# Designing a minibinder against a PilZ domain protein

The target is a PilZ domain-containing protein from Chromatiales, and the sequence shown may be just one domain of it.

Target sequence: MHKRAYDRFSPPSTMEVVDKLSGSTLGVLINISKAGFMMLSEGNCPEAGDIHQVQLIDPDSGEPDVSVGATCLWNDEANARHSYWSGFQIIDISPEDQAKLDNYLQLLERSPQGNL

Its binding site is a face of β-strands, flanked by loops and both ends of the chain. The binder is a helical, 94-residue minibinder that meets this site with helices 2, 3 and 4 and the acidic loop following helix 2.

Starting binder: SEIEVLKKVSKEILEIIIEEIKDLIEFLLRQIFEEDDDDFGPDPESVAQYHIRKMKKIIAENGEGDSEEAERIVEKIAREIYKRLMEEKEERKQ

Modelled complex:
């Protein structure tokens, strides 16, 4: 199996995944790439196959603010009190939001913080 | 000593930090037996970075002055746990 076609980046600050239909926060963004993202949620577990229209946003600064359609590919129970890891594939994004995402990923790529 | 720095944080905050470290360890232990991820799979490095950021933020928000050393200590601990368990994963593949 080949490694990833796109690098994944961890946000340096809290980013939220917000359901645009309900306005409710689904969880916090764990990583993001050109093709998808990983999330941690509490209370609710996204179901594999579900499609969500979401806003990826820094709640403190309001930037970036990227809207995407994404489908949940997998979930896994986290040990912390009804928490769940989940992975999403981005399946729909406007040209405007694509530009925002690309700019954000370039910023993250230039950051020296990624190595453990 | 590291113990004396950590004693400067409140008991409530220390309990939260311990739970974060426990959650990280349990996640990484499950990952030891998993295949390497692809574009969409779980990412142990991102999970470790999340836990480190969360612990440092909690310490900083509740610090009584010099929280910076406590933040460095929890990051050091988490990084050591990550490196040790990912080294175990690599050894298992051989």
């Amino acid at each position: 199996m080949h490694k990833r076609a796109y690098d994944r980046f961890s946000p340096p600050s809290t980013m939220e995944v917000v359901d645009k239909l309900s306005g409710s926060t689904l969880g916090v963004l764990i990583n993001i790439s050109k093709a998808g993202f990983m999330m941690l949620s509490e209370g609710n577990c996204p179901e594999a196959g579900d499609i969500h229209q979401v806003q990826l946003i820094d709640p403190d600064s309001g930037e970036p603010d990227v809207s995407v359609g994404a489908t949940c590919l997998w979930n896994d129970e986290a040990n912390a009190r009804h928490s769940y890891w989940s992975g999403f594939q981005i399946i729909d994004i406007s040209p405007e939001d694509q530009a925002k995402l690309d700019n954000y990923l370039q910023l993250l790529e230039r950051s020296p913080q990624g190595n453990l | 000593s590291e113990i004396e720095v950590l004693k400067k944080v409140s008991k409530e905050i220390l309990e939260i930090i311990i739970e974060e470290i426990k959650d990280l360890i349990e996640f990484l232990l499950r990952q030891i037996f998993e295949e390497d991820d692809d574009d969409f799979g779980p990412d142990p490095e991102s999970v470790a970075q999340y836990h480190i950021r969360k612990m440092k933020k909690i310490i900083a928000e509740n610090g009584e002055g010099d929280s910076e050393e406590a933040e460095r200590i929890v990051e050091k601990i988490a990084r050591e746990i990550y490196k040790r368990l990912m080294e175990e994963k690599e050894e298992r593949k051989q």

All structures and binding effects here are computed, not measured, and may be mistaken. Each variant is built from the incumbent, the best design so far, and compared with it.

## The acidic loop

Q: What happens when the binder takes Asp37→Pro and Lys57→Thr together?

A: Predicted affinity is about level, and the incumbent stays. Loop residue Asp37 gives up a salt bridge with target Arg4, while proline only grazes target His2 and Arg4. In helix 3, position 57 loses a faint contact with target Thr14. The salt bridge seems dispensable, although the paired substitutions could mask each other.

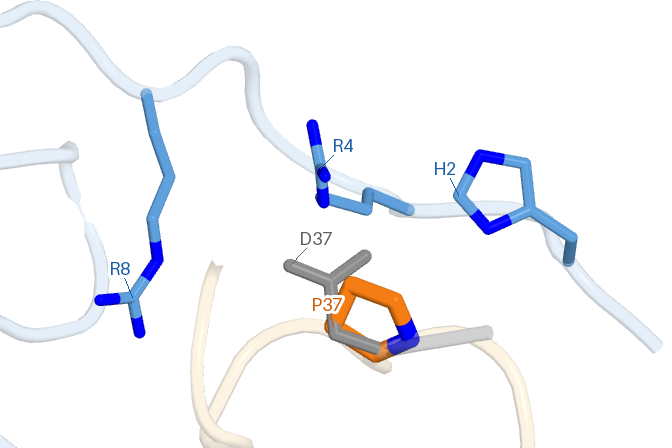
Asp37→Pro beside target His2, Arg4 and Arg8, with the old side chain gray, the new one orange and target residues blue. Only one of the repeated predictions is pictured each time, with dashes for its possible hydrogen bonds; some don't hold up in repeat predictions, and the text doesn't count them.

Q: How does Asp39→Glu, further along the loop, fare?

A: Predicted affinity increases, and Glu39 is carried forward. Aspartate already lies against target Arg4 and Ala5, hydrogen-bonding to the target's backbone nearby. Glutamate keeps much of this, reaches target Ala35 and adds a bond from its own backbone to target Arg4. The extra methylene probably improves the fit, even though binder Asp43 loses its salt bridge with that arginine.

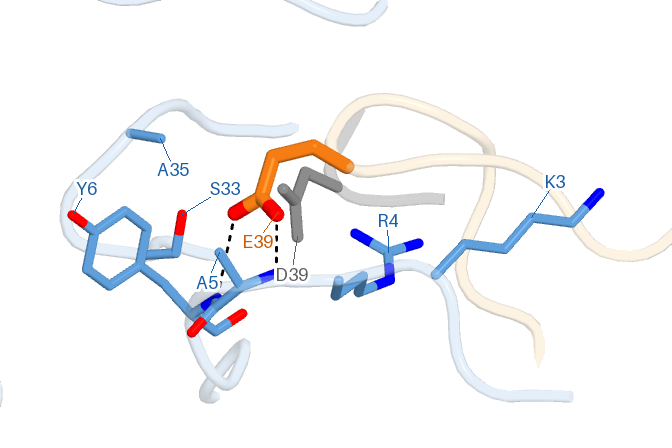
Asp39→Glu among target Arg4, Ala5, Tyr6 and Ala35.

## Helix 2 and the adjoining loop

Q: What does Asp23→Met do in helix 2?

A: It brings a predicted gain and becomes part of the incumbent. Aspartate touches only target Asn79, whereas methionine also reaches target Leu40. Binder Phe27 and Val47 now meet target Met38, and binder Tyr50 meets target Val28. A flexible, nonpolar side chain appears to suit these hydrophobic strands, outweighing lost hydrogen bonds to target Ser10.

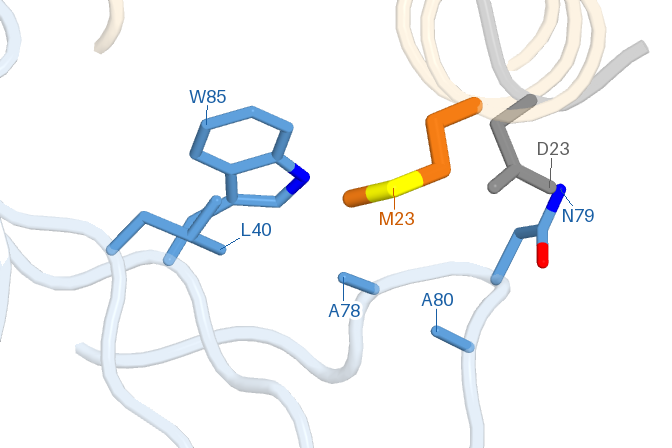
Asp23→Met near target Leu40, Asn79 and Trp85.

Q: What follows from Glu39→Asp in the loop combined with Arg79→Met in helix 4?

A: Predicted affinity decreases sharply, so neither is kept. The shorter Asp39 no longer reaches target Ala35. Binder Arg79 bonds to the backbone of target Asn115 and rests against target Leu116, and methionine holds neither contact. Aspartate has already proved the less favored choice at 39, but the share due to Met79 cannot be separated out.

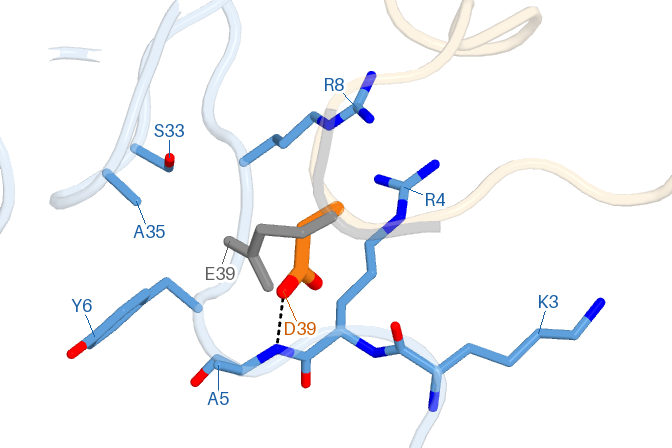
Glu39→Asp beside target Arg4, Ala5, Arg8 and Ala35.

Q: How does the binder respond to Phe27→Met in helix 2?

A: The variant is far inferior by the score, and Phe27 remains. Its ring contacts target Met38 and Trp85; methionine keeps Trp85 but trades Met38 for Ala78. Binder Met23 also loses target Leu40. Hydrophobic character alone seems insufficient here, perhaps because a flat ring fills the space better.

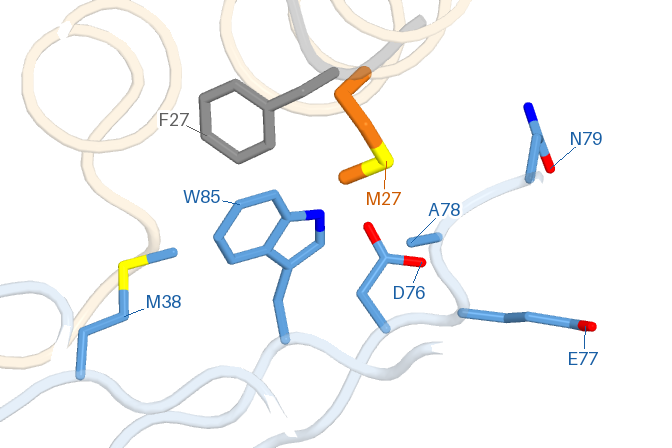
Phe27→Met with target Met38, Ala78 and Trp85.

Q: What is the effect of Gly41→Leu in the loop?

A: The result is a large predicted loss, and glycine stays. The backbone of Gly41 hydrogen-bonds to target Arg4, but with leucine the complex cannot be modelled reliably, so its contacts are unknown. The loop may need glycine's small size or its unusual range of backbone angles.

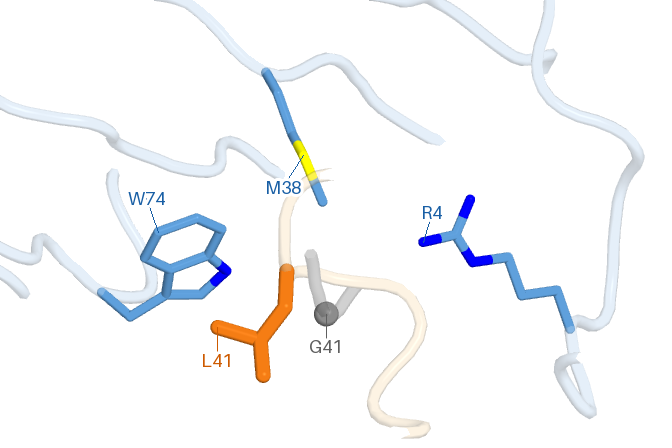
Gly41→Leu near target Arg4, Met38 and Trp74.

Q: Back in helix 2, what comes of Phe27→Tyr?

A: Tyrosine is predicted to weaken binding, though less than methionine, and is dropped. It retains target Trp85 but loses target Met38, as does binder Val47. The added hydroxyl may be awkward in this nonpolar patch. Both replacements for Phe27 give up Met38, suggesting that this contact matters.

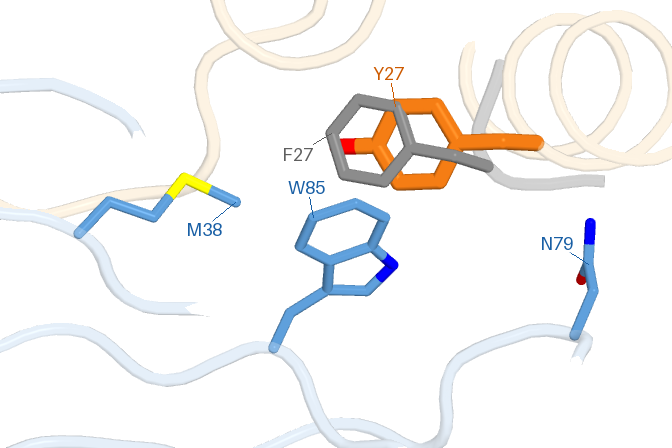
Phe27→Tyr beside target Met38, Asn79 and Trp85.

Q: And Met23→Thr, one helical turn away?

A: Predicted affinity decreases, leaving Met23 in place. Threonine hydrogen-bonds to target Asn79 and touches target Trp85, but falls short of target Leu40, which binder Tyr50 also loses. As with aspartate, a short polar side chain seems a poor substitute for methionine's nonpolar reach.

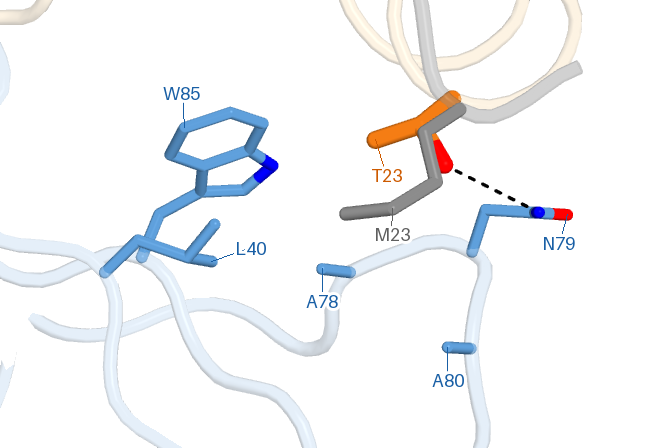
Met23→Thr among target Leu40, Asn79 and Trp85.

## Helix 3 and the target's tail

Q: What does Gln49→Tyr change?

A: The score hardly moves, and the incumbent keeps glutamine. Binder Gln49 lies against target Ser10 and Leu116. Tyrosine retains Leu116, exchanges Ser10 for Gln113 and bonds to the backbone of target Gly114. These new contacts with the target's C-terminal tail bring no clear predicted benefit.

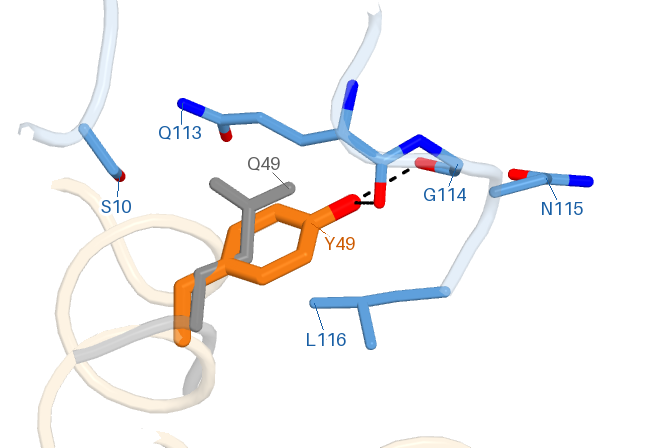
Gln49→Tyr near target Ser10, Gln113, Gly114 and Leu116.

## Along the loop and helix 2

Q: How does the loop take Glu39→Tyr?

A: Predicted affinity falls steeply, and the variant is set aside. Tyrosine keeps none of glutamate's contacts with the target's N-terminal segment. The binder settles differently, with Met23 leaving target Leu40 and Phe27 leaving target Met38 and Trp85. A bulky ring probably cannot fit where glutamate anchors the loop.

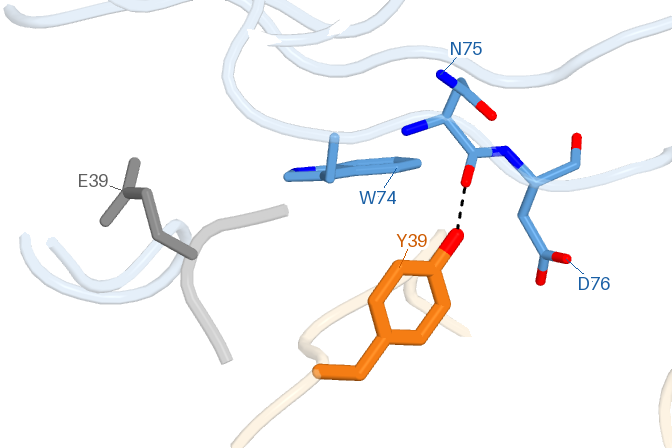
Glu39→Tyr, with the old binder overlaid on the new pose, near target Trp74, Asn75 and Asp76.

Q: What results from pairing Ile16→Glu with Arg30→Lys in helix 2?

A: The pair is predicted to strengthen binding, and both enter the incumbent. Ile16 has no lasting contact, whereas Glu16 bonds through its backbone to target Arg81. Lys30 preserves arginine's salt bridge with target Asp76 and its bond to the backbone of target Glu77. Binder Met23 gains target Ala80, and binder Glu26 hydrogen-bonds to target Asn79. Helix 2 may sit closer against this target loop, but neither substitution can be credited alone.

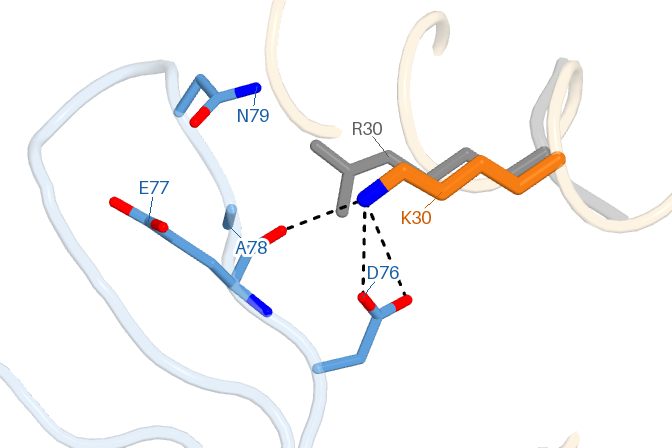
Arg30→Lys beside target Asp76, Glu77 and Asn79.

Q: What about Glu39→Pro in the loop?

A: This variant is far inferior by the score, so Glu39 stays. Proline loses the hold on target Arg4, Ala5, Tyr6, Arg8 and Ala35, and the binder repositions. With no backbone NH, no carboxylate and little flexibility, proline is presumably unable to reproduce glutamate's hydrogen bonding.

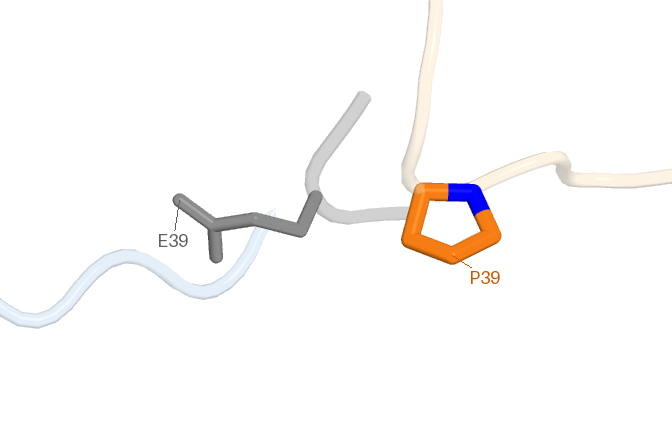
Glu39→Pro, with the old binder overlaid on the new pose and no target residue close enough to draw.

Q: What happens with Glu34→Ala, earlier in the loop?

A: Predicted affinity is essentially unchanged, and the incumbent stands. Neither side chain makes sustained contact with the target, which probably explains why removing this charge matters so little.

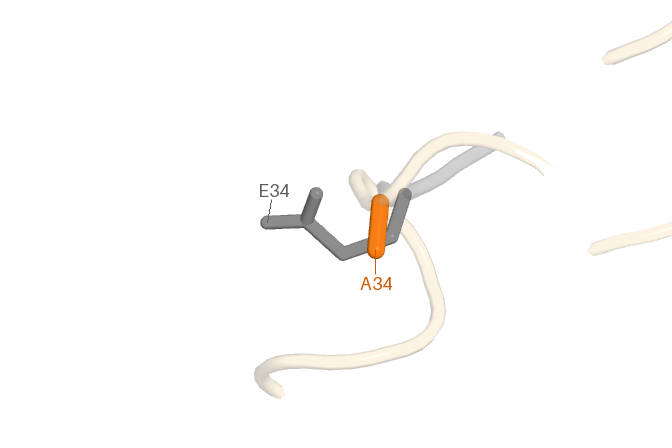
Glu34→Ala, with no target residue near enough to show.

Q: How does Phe40→Asp in the same loop compare?

A: It gives a predicted loss and is not kept. Binder Phe40 nestles against target Ala35, Leu73 and Gln89, while its backbone bonds to target Trp74. Aspartate merely touches Trp74, and the binder moves, pulling Met23 off target Leu40. A small charged group seems unable to replace the ring on this largely nonpolar surface.

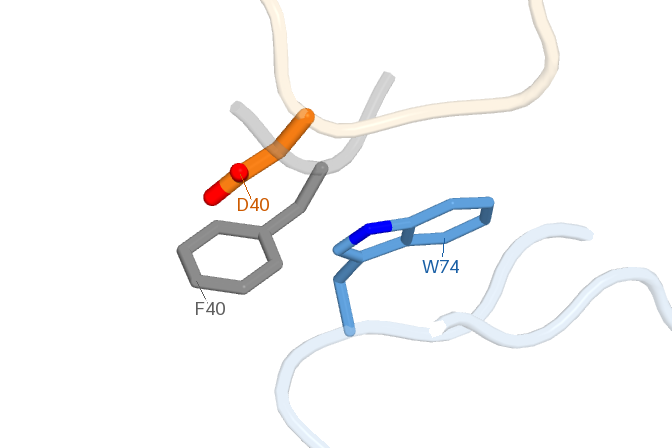
Phe40→Asp near target Trp74, with the old binder overlaid on the new pose.

Q: What does helix 2 make of Met23→Trp?

A: Predicted affinity decreases greatly, and methionine is retained. In this incumbent, Met23 touches target Leu40, Ala80, Arg81 and Trp85. Tryptophan lies instead against target Asn79 and Ala80, and binder Phe27 loses target Met38. The rigid indole is probably too bulky to follow methionine's path to Leu40.

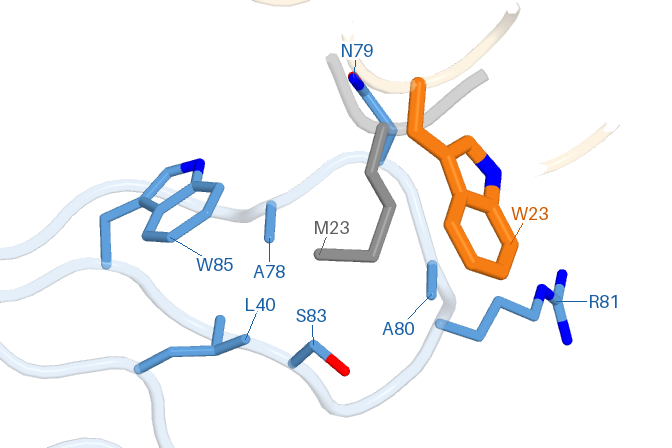
Met23→Trp among target Leu40, Asn79, Ala80, Arg81 and Trp85.

## The rim of the interface

Q: What is the outcome of Lys93→Gln, at the end of helix 4?

A: The two designs are about even by the score, and lysine stays. Lys93 only brushes target Met1, and glutamine makes no persistent contact, so there appears to be little at stake.

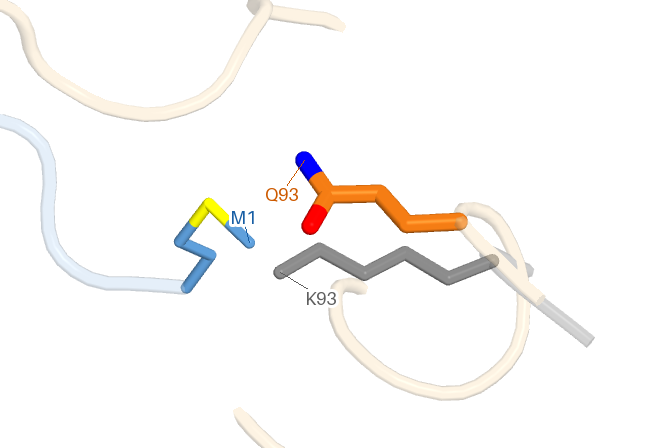
Lys93→Gln near target Met1.

Q: How does Glu35→Pro in the loop fare alongside Gln49→Tyr in helix 3?

A: There is no clear predicted gain or loss, and neither is adopted. Position 35 stays clear of the target with either residue. Tyr49 again reaches target Gln113 and Gly114, this time keeping Ser10, while binder Glu39 loses target Ala35. As before, added contact with the tail does not improve the prediction.

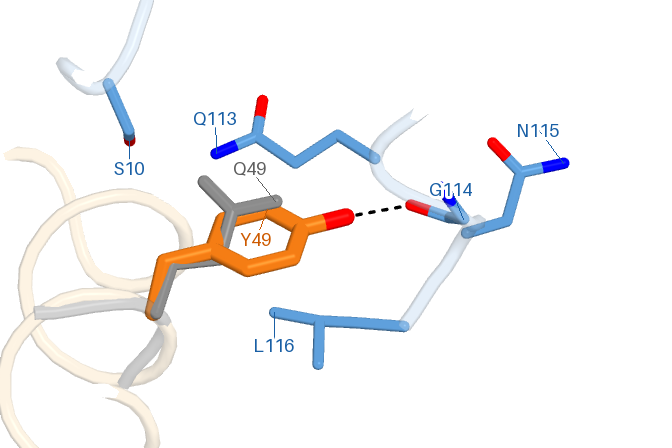
Gln49→Tyr beside target Ser10, Gln113, Gly114 and Leu116.

Q: What does Lys76→Arg do in helix 4?

A: Predicted affinity holds about steady, so the incumbent is unchanged. The substitution preserves the positive charge, and neither residue engages the target in a lasting way.

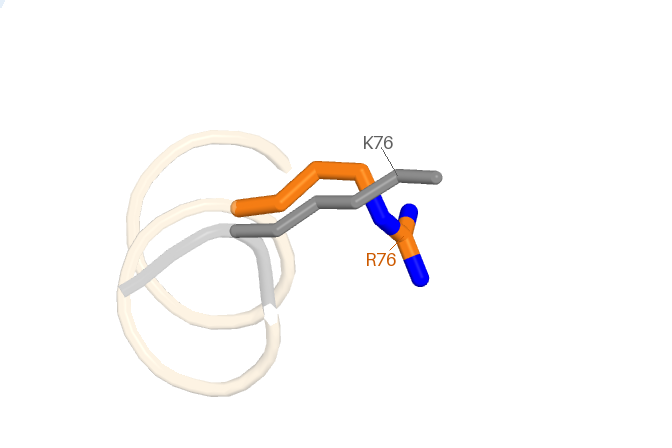
Lys76→Arg, with no target residue within drawing range.

## The best design

The best design carries Asp39→Glu, Asp23→Met, Ile16→Glu and Arg30→Lys. It is far superior to the starting binder by the score, and its interface is predicted with confidence.

Final binder: SEIEVLKKVSKEILEEIIEEIKMLIEFLLKQIFEEDDDEFGPDPESVAQYHIRKMKKIIAENGEGDSEEAERIVEKIAREIYKRLMEEKEERKQ

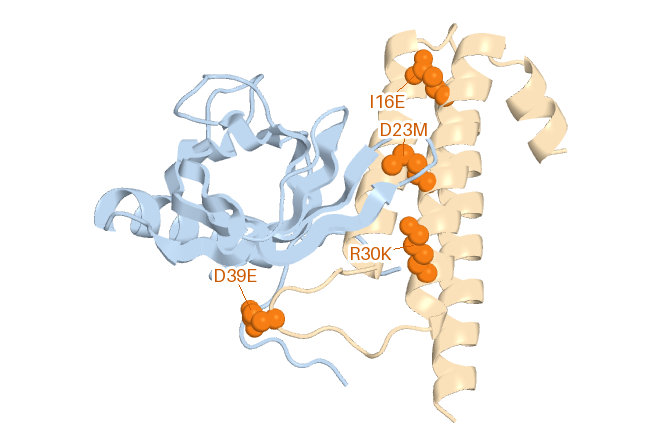
The whole final complex, with the target pale blue, the binder pale orange and side chains that differ from the start as orange spheres.

## What this target wants

On the strand face, the predictions favor closely fitted nonpolar side chains. Binder position 23 does best with methionine, which reaches target Leu40; short polar residues and bulky tryptophan fare worse. Position 27 favors phenylalanine, against target Met38 and Trp85, over methionine or tyrosine. Binder Val47 and Tyr50 complete this patch, though neither is varied.

In the loop, the predictions favor Glu39 against the target's N-terminal segment, Phe40 against target Ala35, Leu73 and Gln89, and glycine at 41. Tyrosine or proline at 39 and aspartate at 40 shift the whole modelled binder and are best avoided, as is leucine at 41.

Around this core, Glu16 and Lys30 are favored as a pair, near target Arg81 and Asp76 respectively. Binder Arg79 is prudent to keep for its contact with the target's tail, although its own contribution is unresolved. The substitutions tried at binder positions 34, 35, 37, 49, 57, 76 and 93 make little predicted difference, so the priority is to preserve the fit at 23, 27 and 39 to 41.